Shaping a nanobody against a GreA/GreB C-terminal domain

An isoleucine on one strand of the target lay at the meeting point of valine, arginine and aspartate side chains from the starting binder. The target was the GreA/GreB C-terminal domain-containing protein of Falsihalocynthiibacter arcticus, and the binder was a 122-residue nanobody. All structures and binding outcomes here were computed, and none was measured.

Target sequence: MALRVSIILLYRRCRFFSGKFVVAFGAEVDVMAEDDTRRTFRIVGEDEADPAHGLIAPYSPLGDALLSAELGSIVEWRKPAGTVDLVIVAIRFP

Starting binder: QVQLVESGGGLVQPGGSLRLSCAASGFTGPITVRGWYRQAPGKQRELVARFDSSGSTKYADSVKGRFTISGDNAKNTVYLQMNSLKPEDTAVYYCNAVSLTFGREISGERYWGQGTQVTVSS

Modelled complex:
């Protein structure tokens, strides 16, 4: 109880839900692939989407995989060349 | 200091079994992904098995049905039970973990053990 309250007060730029930090609309998300490469994505509205610059729509394959996923969990990104495992390593709400 | 220490490797005959252990110490935050990778001479490191805090588990196709990954959250230890071993399983096996840190922002970092040799040979 006390630790969770302190985390919420200290990390207000994260969304805390059911004892977990989760990805939601508007989040900026850092992911890490198996080769340790890191990428940043932000989940934005369709009219703001720009996949080339990491701005992704919620219902795109990657956006759907990231939404509601927990910090520290793995999501699968289904690409034409195959599926890539991504670990969610940071969640921010700018 | 963060450490992942593998144990349980060795020489075994084809068809044999080994159990690898990986003990974690020095982590300041929760470990959210645990796994095993392996690297044979002249080959790239490949995933063997991993699981995350959500319960998602994955095995390489070459080990499905023979290997089982498991964890003990209370001991910060992950295991790899390897049955029906084949010469093709010969490799250095590395423990892998992703852990959260609670600094100015919450972030994840990946860590690797030093590896343990598994040799399957007659």

Numbering runs sequentially along each chain, without an antibody scheme. That isoleucine, target I74, touched binder V33 in CDR1 and R50 and D52 in CDR2. The binder's CDR3 covered hydrophobic target residues, including M32, L71 and V87, and formed salt bridges with target D36, R38 and R92. Each round mutated the best design so far and was compared with it.

In round 1, T32S+D52V in the binder greatly weakened predicted binding. T32 in CDR1 had hydrogen-bonded to the backbone of target G72, and D52 to that of target I74. The variant could not be placed reliably. Valine cannot make a side-chain hydrogen bond, a plausible cause, though the mutations were not separated.

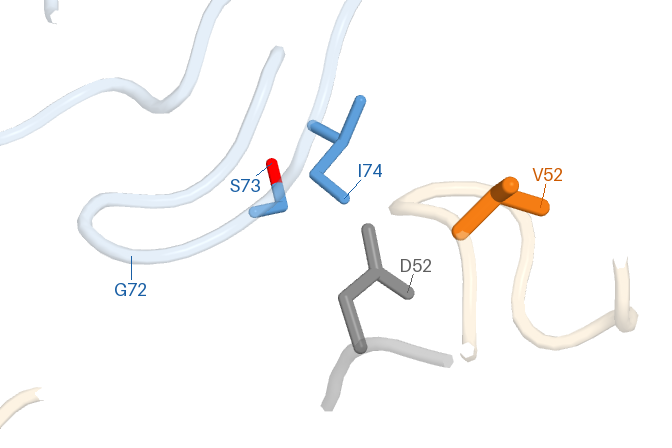
D52V laid onto the earlier pose beside target G72, S73 and I74, with the old side chain gray, the new one orange and target residues blue. The close-ups each come from a single predicted structure, whose polar contacts are dashed; a bond that most other predictions lack is treated as absent in the text.

In round 2, R50M made for a far worse binder in the model. Arginine had lain against target I74 while forming a salt bridge with target D85. The variant's position was uncertain, but methionine offers length without charge, which suggested that the charge mattered. The starting design stayed.

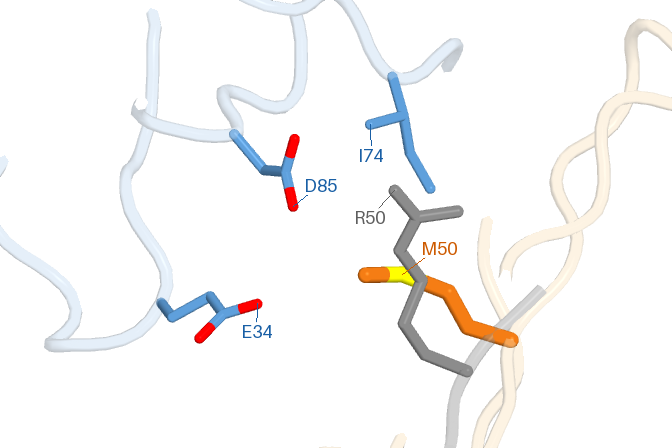
R50M with target E34, I74 and D85.

Following R104P in round 3, the complex showed improved predicted binding, and this became the best design so far. Both residues at this CDR3 position only grazed target Y11. Binder R110 gained contact with target E34, while binder G108 lost a backbone hydrogen bond to target V89. These changes did not clearly explain the gain; proline may have stiffened the loop in a useful shape.

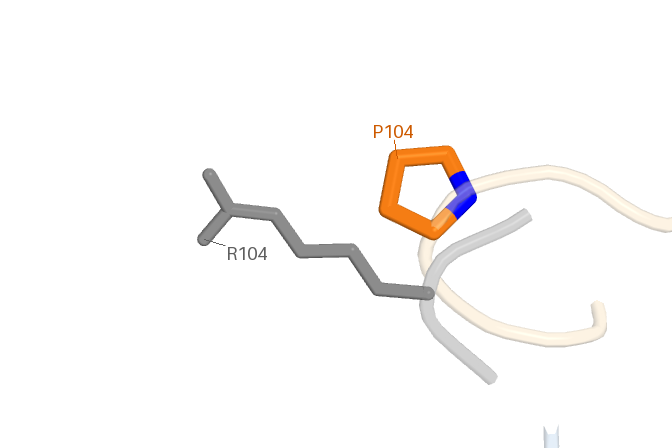
R104P, with no target residue near enough to draw.

In round 4, F102I+R110H sharply weakened predicted binding. In CDR3, F102 had rested on target Y11, while R110 had covered target M32, hydrogen-bonded to the backbone of target A33 and paired with target D36. No dependable pose emerged. Histidine is shorter and mostly neutral, and isoleucine has no aromatic ring, so either could have been responsible.

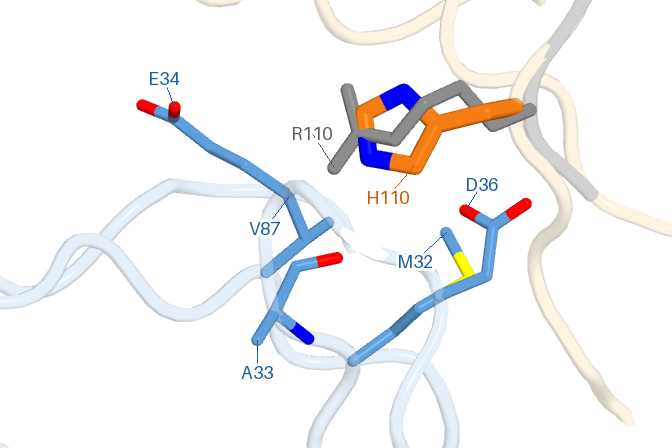
R110H laid onto the earlier pose beside target M32, A33, E34, D36 and V87.

In round 5, V33I+D52G made for a much poorer predicted binder. V33 had fitted against target I74 and V87, and D52 against target S73 and I74. The model again failed to settle on a complex. Glycine removed a hydrogen-bonding side chain and isoleucine added bulk, with their shares of the loss unknown.

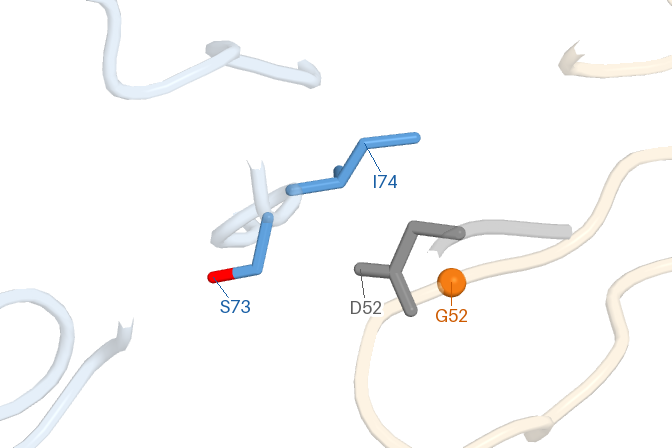
D52G laid onto the earlier pose beside target S73 and I74.

Following S54K in round 6, modelled binding was severely impaired. The CDR2 serine had only brushed target E70 and S73. Lysine lay against E70 without forming a salt bridge, while binder R110 lost target E34 and binder G108 regained its bond to target V89. The contacts did not account for so large a drop.

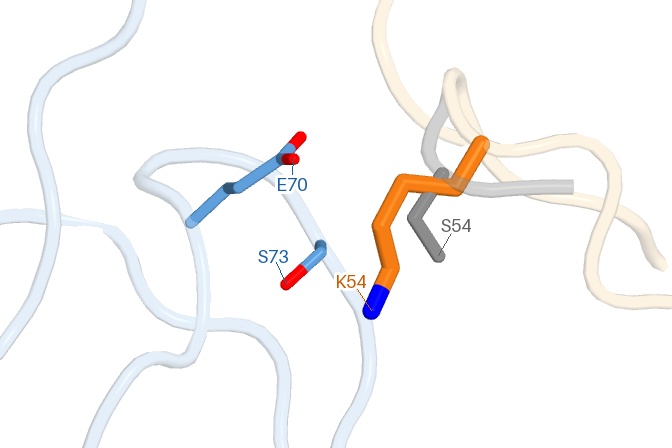
S54K with target E70 and S73.

In round 7, S107R weakened predicted binding. The CDR3 serine had hardly reached target V89. Arginine gained a salt bridge with target D30 but came close to target R38 and R92, and binder V98 lost its contact with target M32. Repulsion between like charges, together with losses elsewhere, may have outweighed the new bridge.

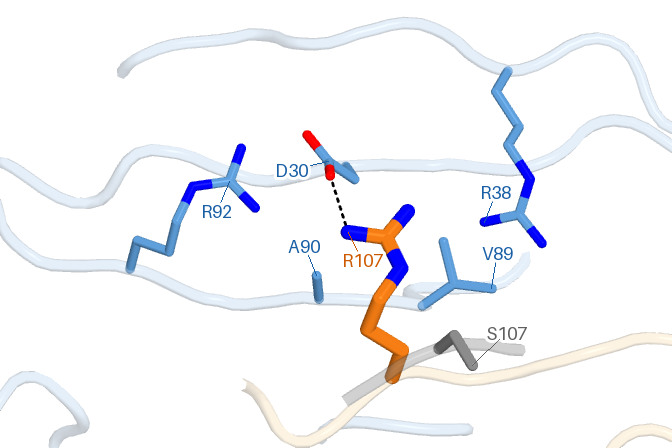
S107R with target D30, R38, V89, A90 and R92.

In round 8, L100I+I106T made for a better predicted binder, and both CDR3 mutations were carried forward. L100 had touched target L71, whereas isoleucine also reached target G72 and V89. The smaller T106 kept L71 and exchanged target Y11 for A90. The pair appeared to seat the loop better on this nonpolar surface, though neither could be credited alone.

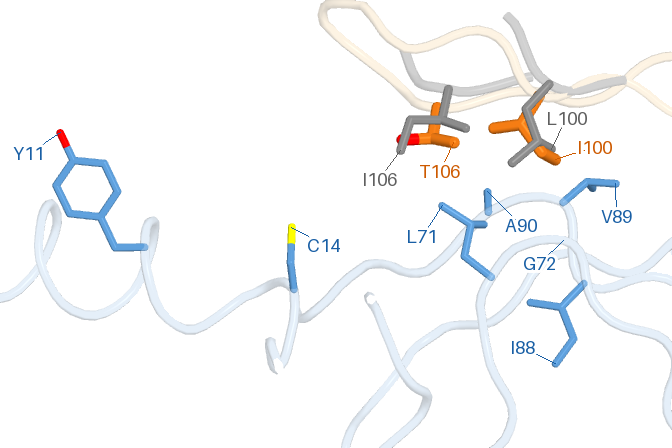
L100I+I106T with target Y11, L71, G72, V89 and A90.

Following T32V+S53V+V98I+S107T in round 9, the complex showed improved computed binding, and all were kept. V32 still touched target G72 but without threonine's hydrogen bond. In CDR2, V53 packed against target E70, G72 and S73, where serine had made only glancing contact. In CDR3, I98 retained target M32 and V87, and T107 remained peripheral. Binder R50 also gained a salt bridge with target E34. Fuller packing may have helped, but no mutation was tested separately.

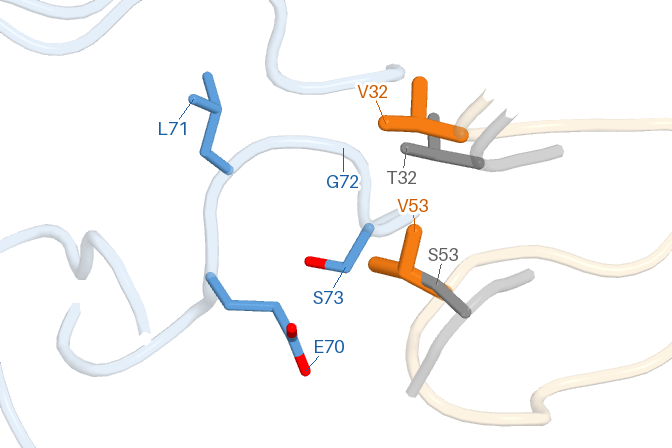
T32V and S53V with target E70, L71, G72 and S73.

In round 10, E105Y left predicted binding about as it was, and the best design so far was retained. This CDR3 glutamate had paired with target R92 at the start, but by now had no lasting target contact. Tyrosine found none either, which probably explained the indifference.

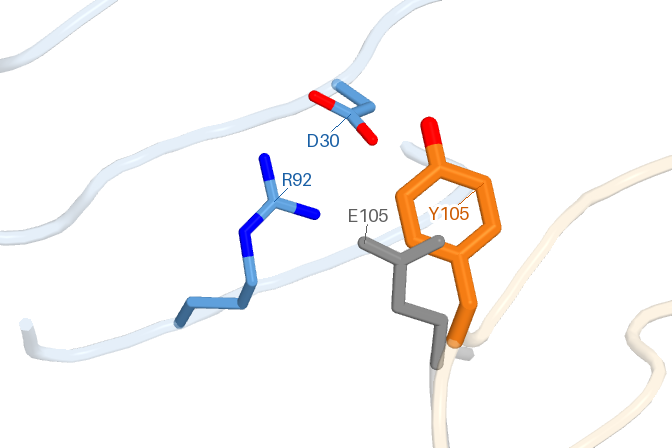
E105Y with target D30 and R92.

In round 11, D52N+V53I made for a far worse binder in the prediction. Asparagine still touched target I74 but lost aspartate's bond to its backbone and the contact with target S73. Isoleucine gave up valine's packing on target E70, G72 and S73, merely skimming target L71. Together, these conservative changes seemed to loosen CDR2.

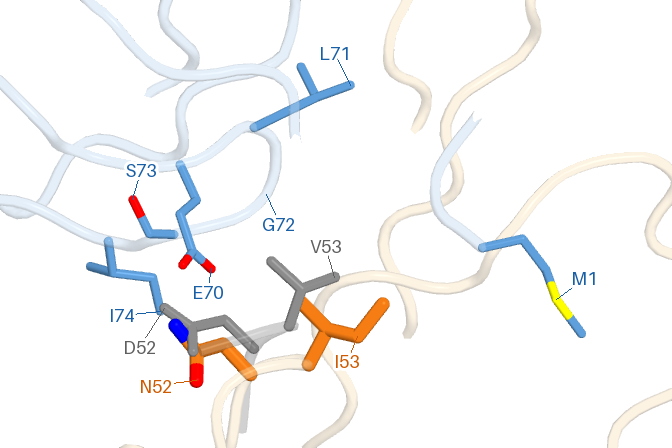
D52N+V53I with target E70, L71, G72, S73 and I74.

Following I98K in round 12, predicted binding fell steeply. Lysine kept target V87 and formed a salt bridge with target D36, but abandoned target M32. Binder R50 also lost its bridge to target E34. A charge seemed a poor substitute where valine and isoleucine had both covered a hydrophobic patch.

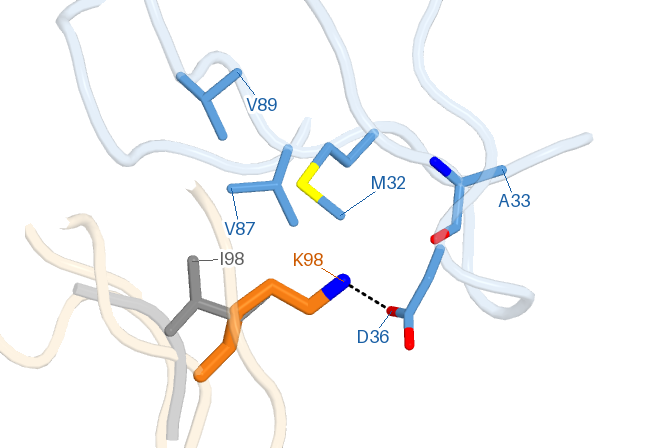
I98K with target M32, D36, V87 and V89.

In round 13, K58R+I100T greatly weakened modelled binding. In CDR2, arginine kept lysine's salt bridge with target D85 and added one with target E76. T100 held target V89 but lost target L71, as did binder F102. Uncovering that leucine was a likely cost, though K58R could not be cleared.

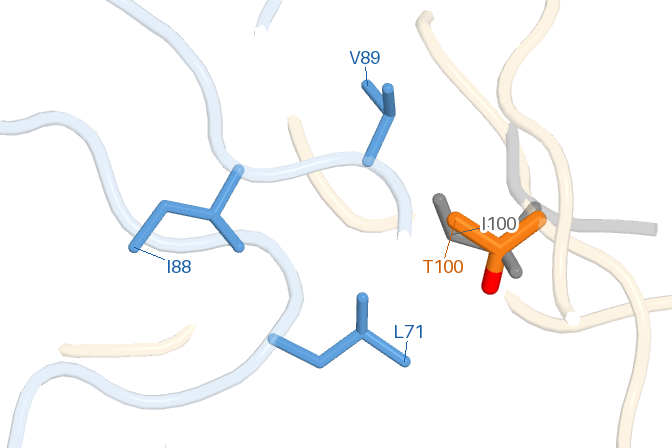
I100T with target L71, I88 and V89.

In round 14, T107R+R110P made for a much worse predicted binder. R107, like threonine, scarcely met target R38 and V89. Proline touched target M32 and D36 but lost arginine's salt bridge with D36 and its hydrogen bond to the backbone of target A33. Those losses may have mattered, although arginine at binder position 107 had already fared poorly alone.

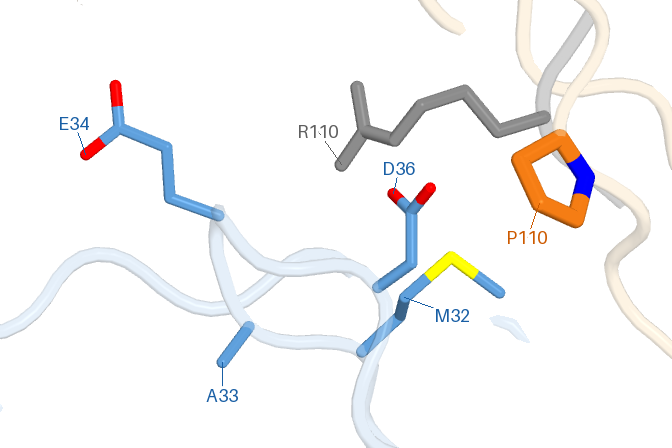
R110P with target M32, A33, E34 and D36.

Following V33L in round 15, the complex showed impaired predicted binding. Valine had spanned target I74 and V87, whereas leucine touched only I74. Although larger, leucine branches farther from the backbone, and its shape apparently suited the spot less well.

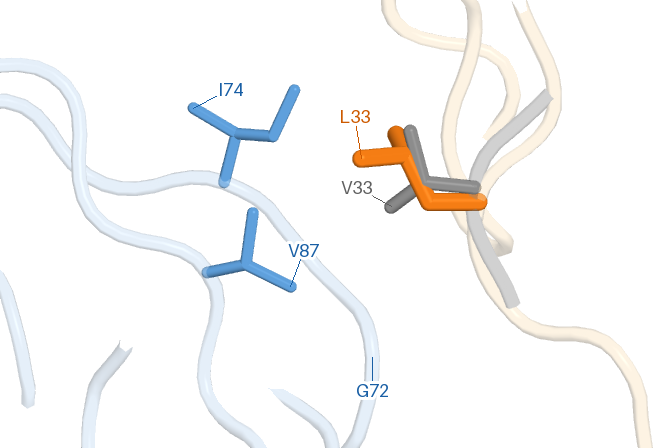
V33L with target G72, I74 and V87.

In round 16, G108E weakened computed binding. Glycine had hydrogen-bonded through its backbone to target R38. Glutamate instead formed a salt bridge with R38 and touched target M32 and V89, but binder E109 lost its own bridge to R38 and binder I98 lost target V87. The new side chain seemed to gain contacts at its neighbours' expense.

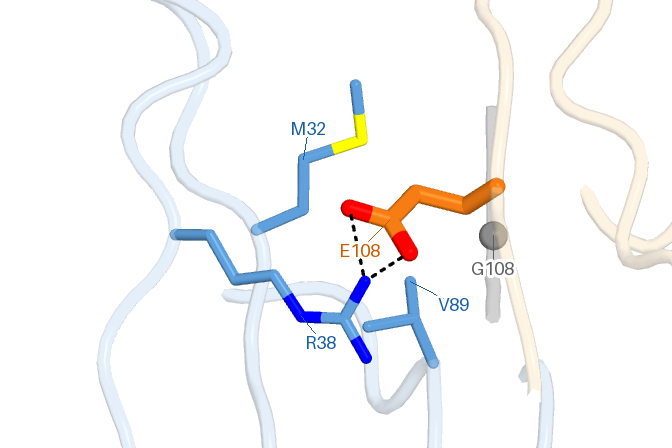
G108E with target M32, R38 and V89.

In round 17, V32I+V33K made for a far poorer binder in the model. I32 kept the contact with target G72. K33 stayed on target I74 but lost target V87, and paired with target E34 while binder R50 lost that bridge. Lysine may have competed with R50 while giving up hydrophobic packing, though its effect was not isolated.

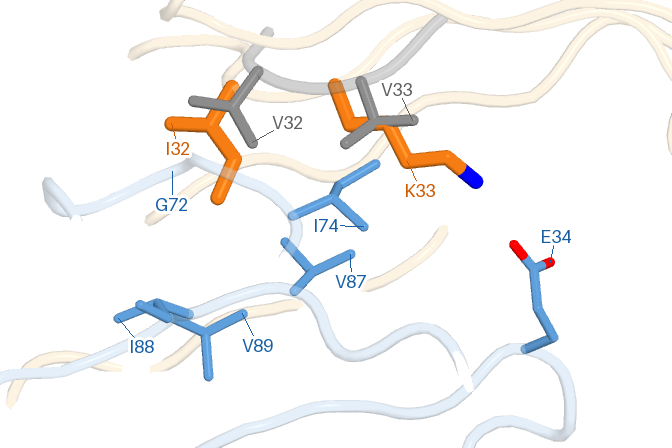
V32I+V33K with target E34, G72, I74 and V87.

The best design overall came from round 9 and carried T32V+S53V+V98I+L100I+R104P+I106T+S107T. It had a confidently modelled interface and was predicted to bind far better than the start.

Final binder: QVQLVESGGGLVQPGGSLRLSCAASGFTGPIVVRGWYRQAPGKQRELVARFDVSGSTKYADSVKGRFTISGDNAKNTVYLQMNSLKPEDTAVYYCNAISITFGPETTGERYWGQGTQVTVSS

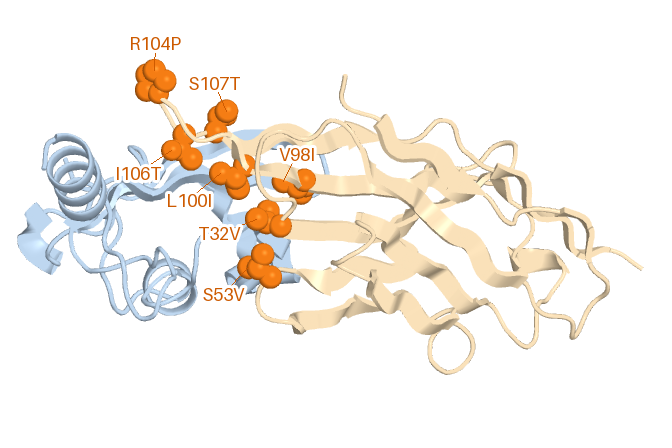
The whole final complex, with the target pale blue, the binder pale orange and side chains that differ from the start as orange spheres.

The predictions favored compact, branched hydrophobic side chains over the target's nonpolar surface: binder V33 on target I74 and V87, binder I98 on target M32 and V87, and binder I100 on target L71 and V89. Binder F102 covered target F21 and L71, and binder V32 and V53 lay beside target G72. Around this core they favored binder R50 pairing with target E34 and D85, binder D52 bonding to the backbone of target I74, and binder R110 reaching target D36, although positions 52 and 110 were changed only alongside others. In CDR3 they preferred proline at 104 and glycine at 108, with E109 paired to target R38, while position 105 tolerated tyrosine.

They disfavored an uncharged residue at binder position 50, longer side chains at 33, lysine at 54 or 98, and arginine at 107. A new salt bridge did not improve predicted binding when it came at the cost of existing hydrophobic packing.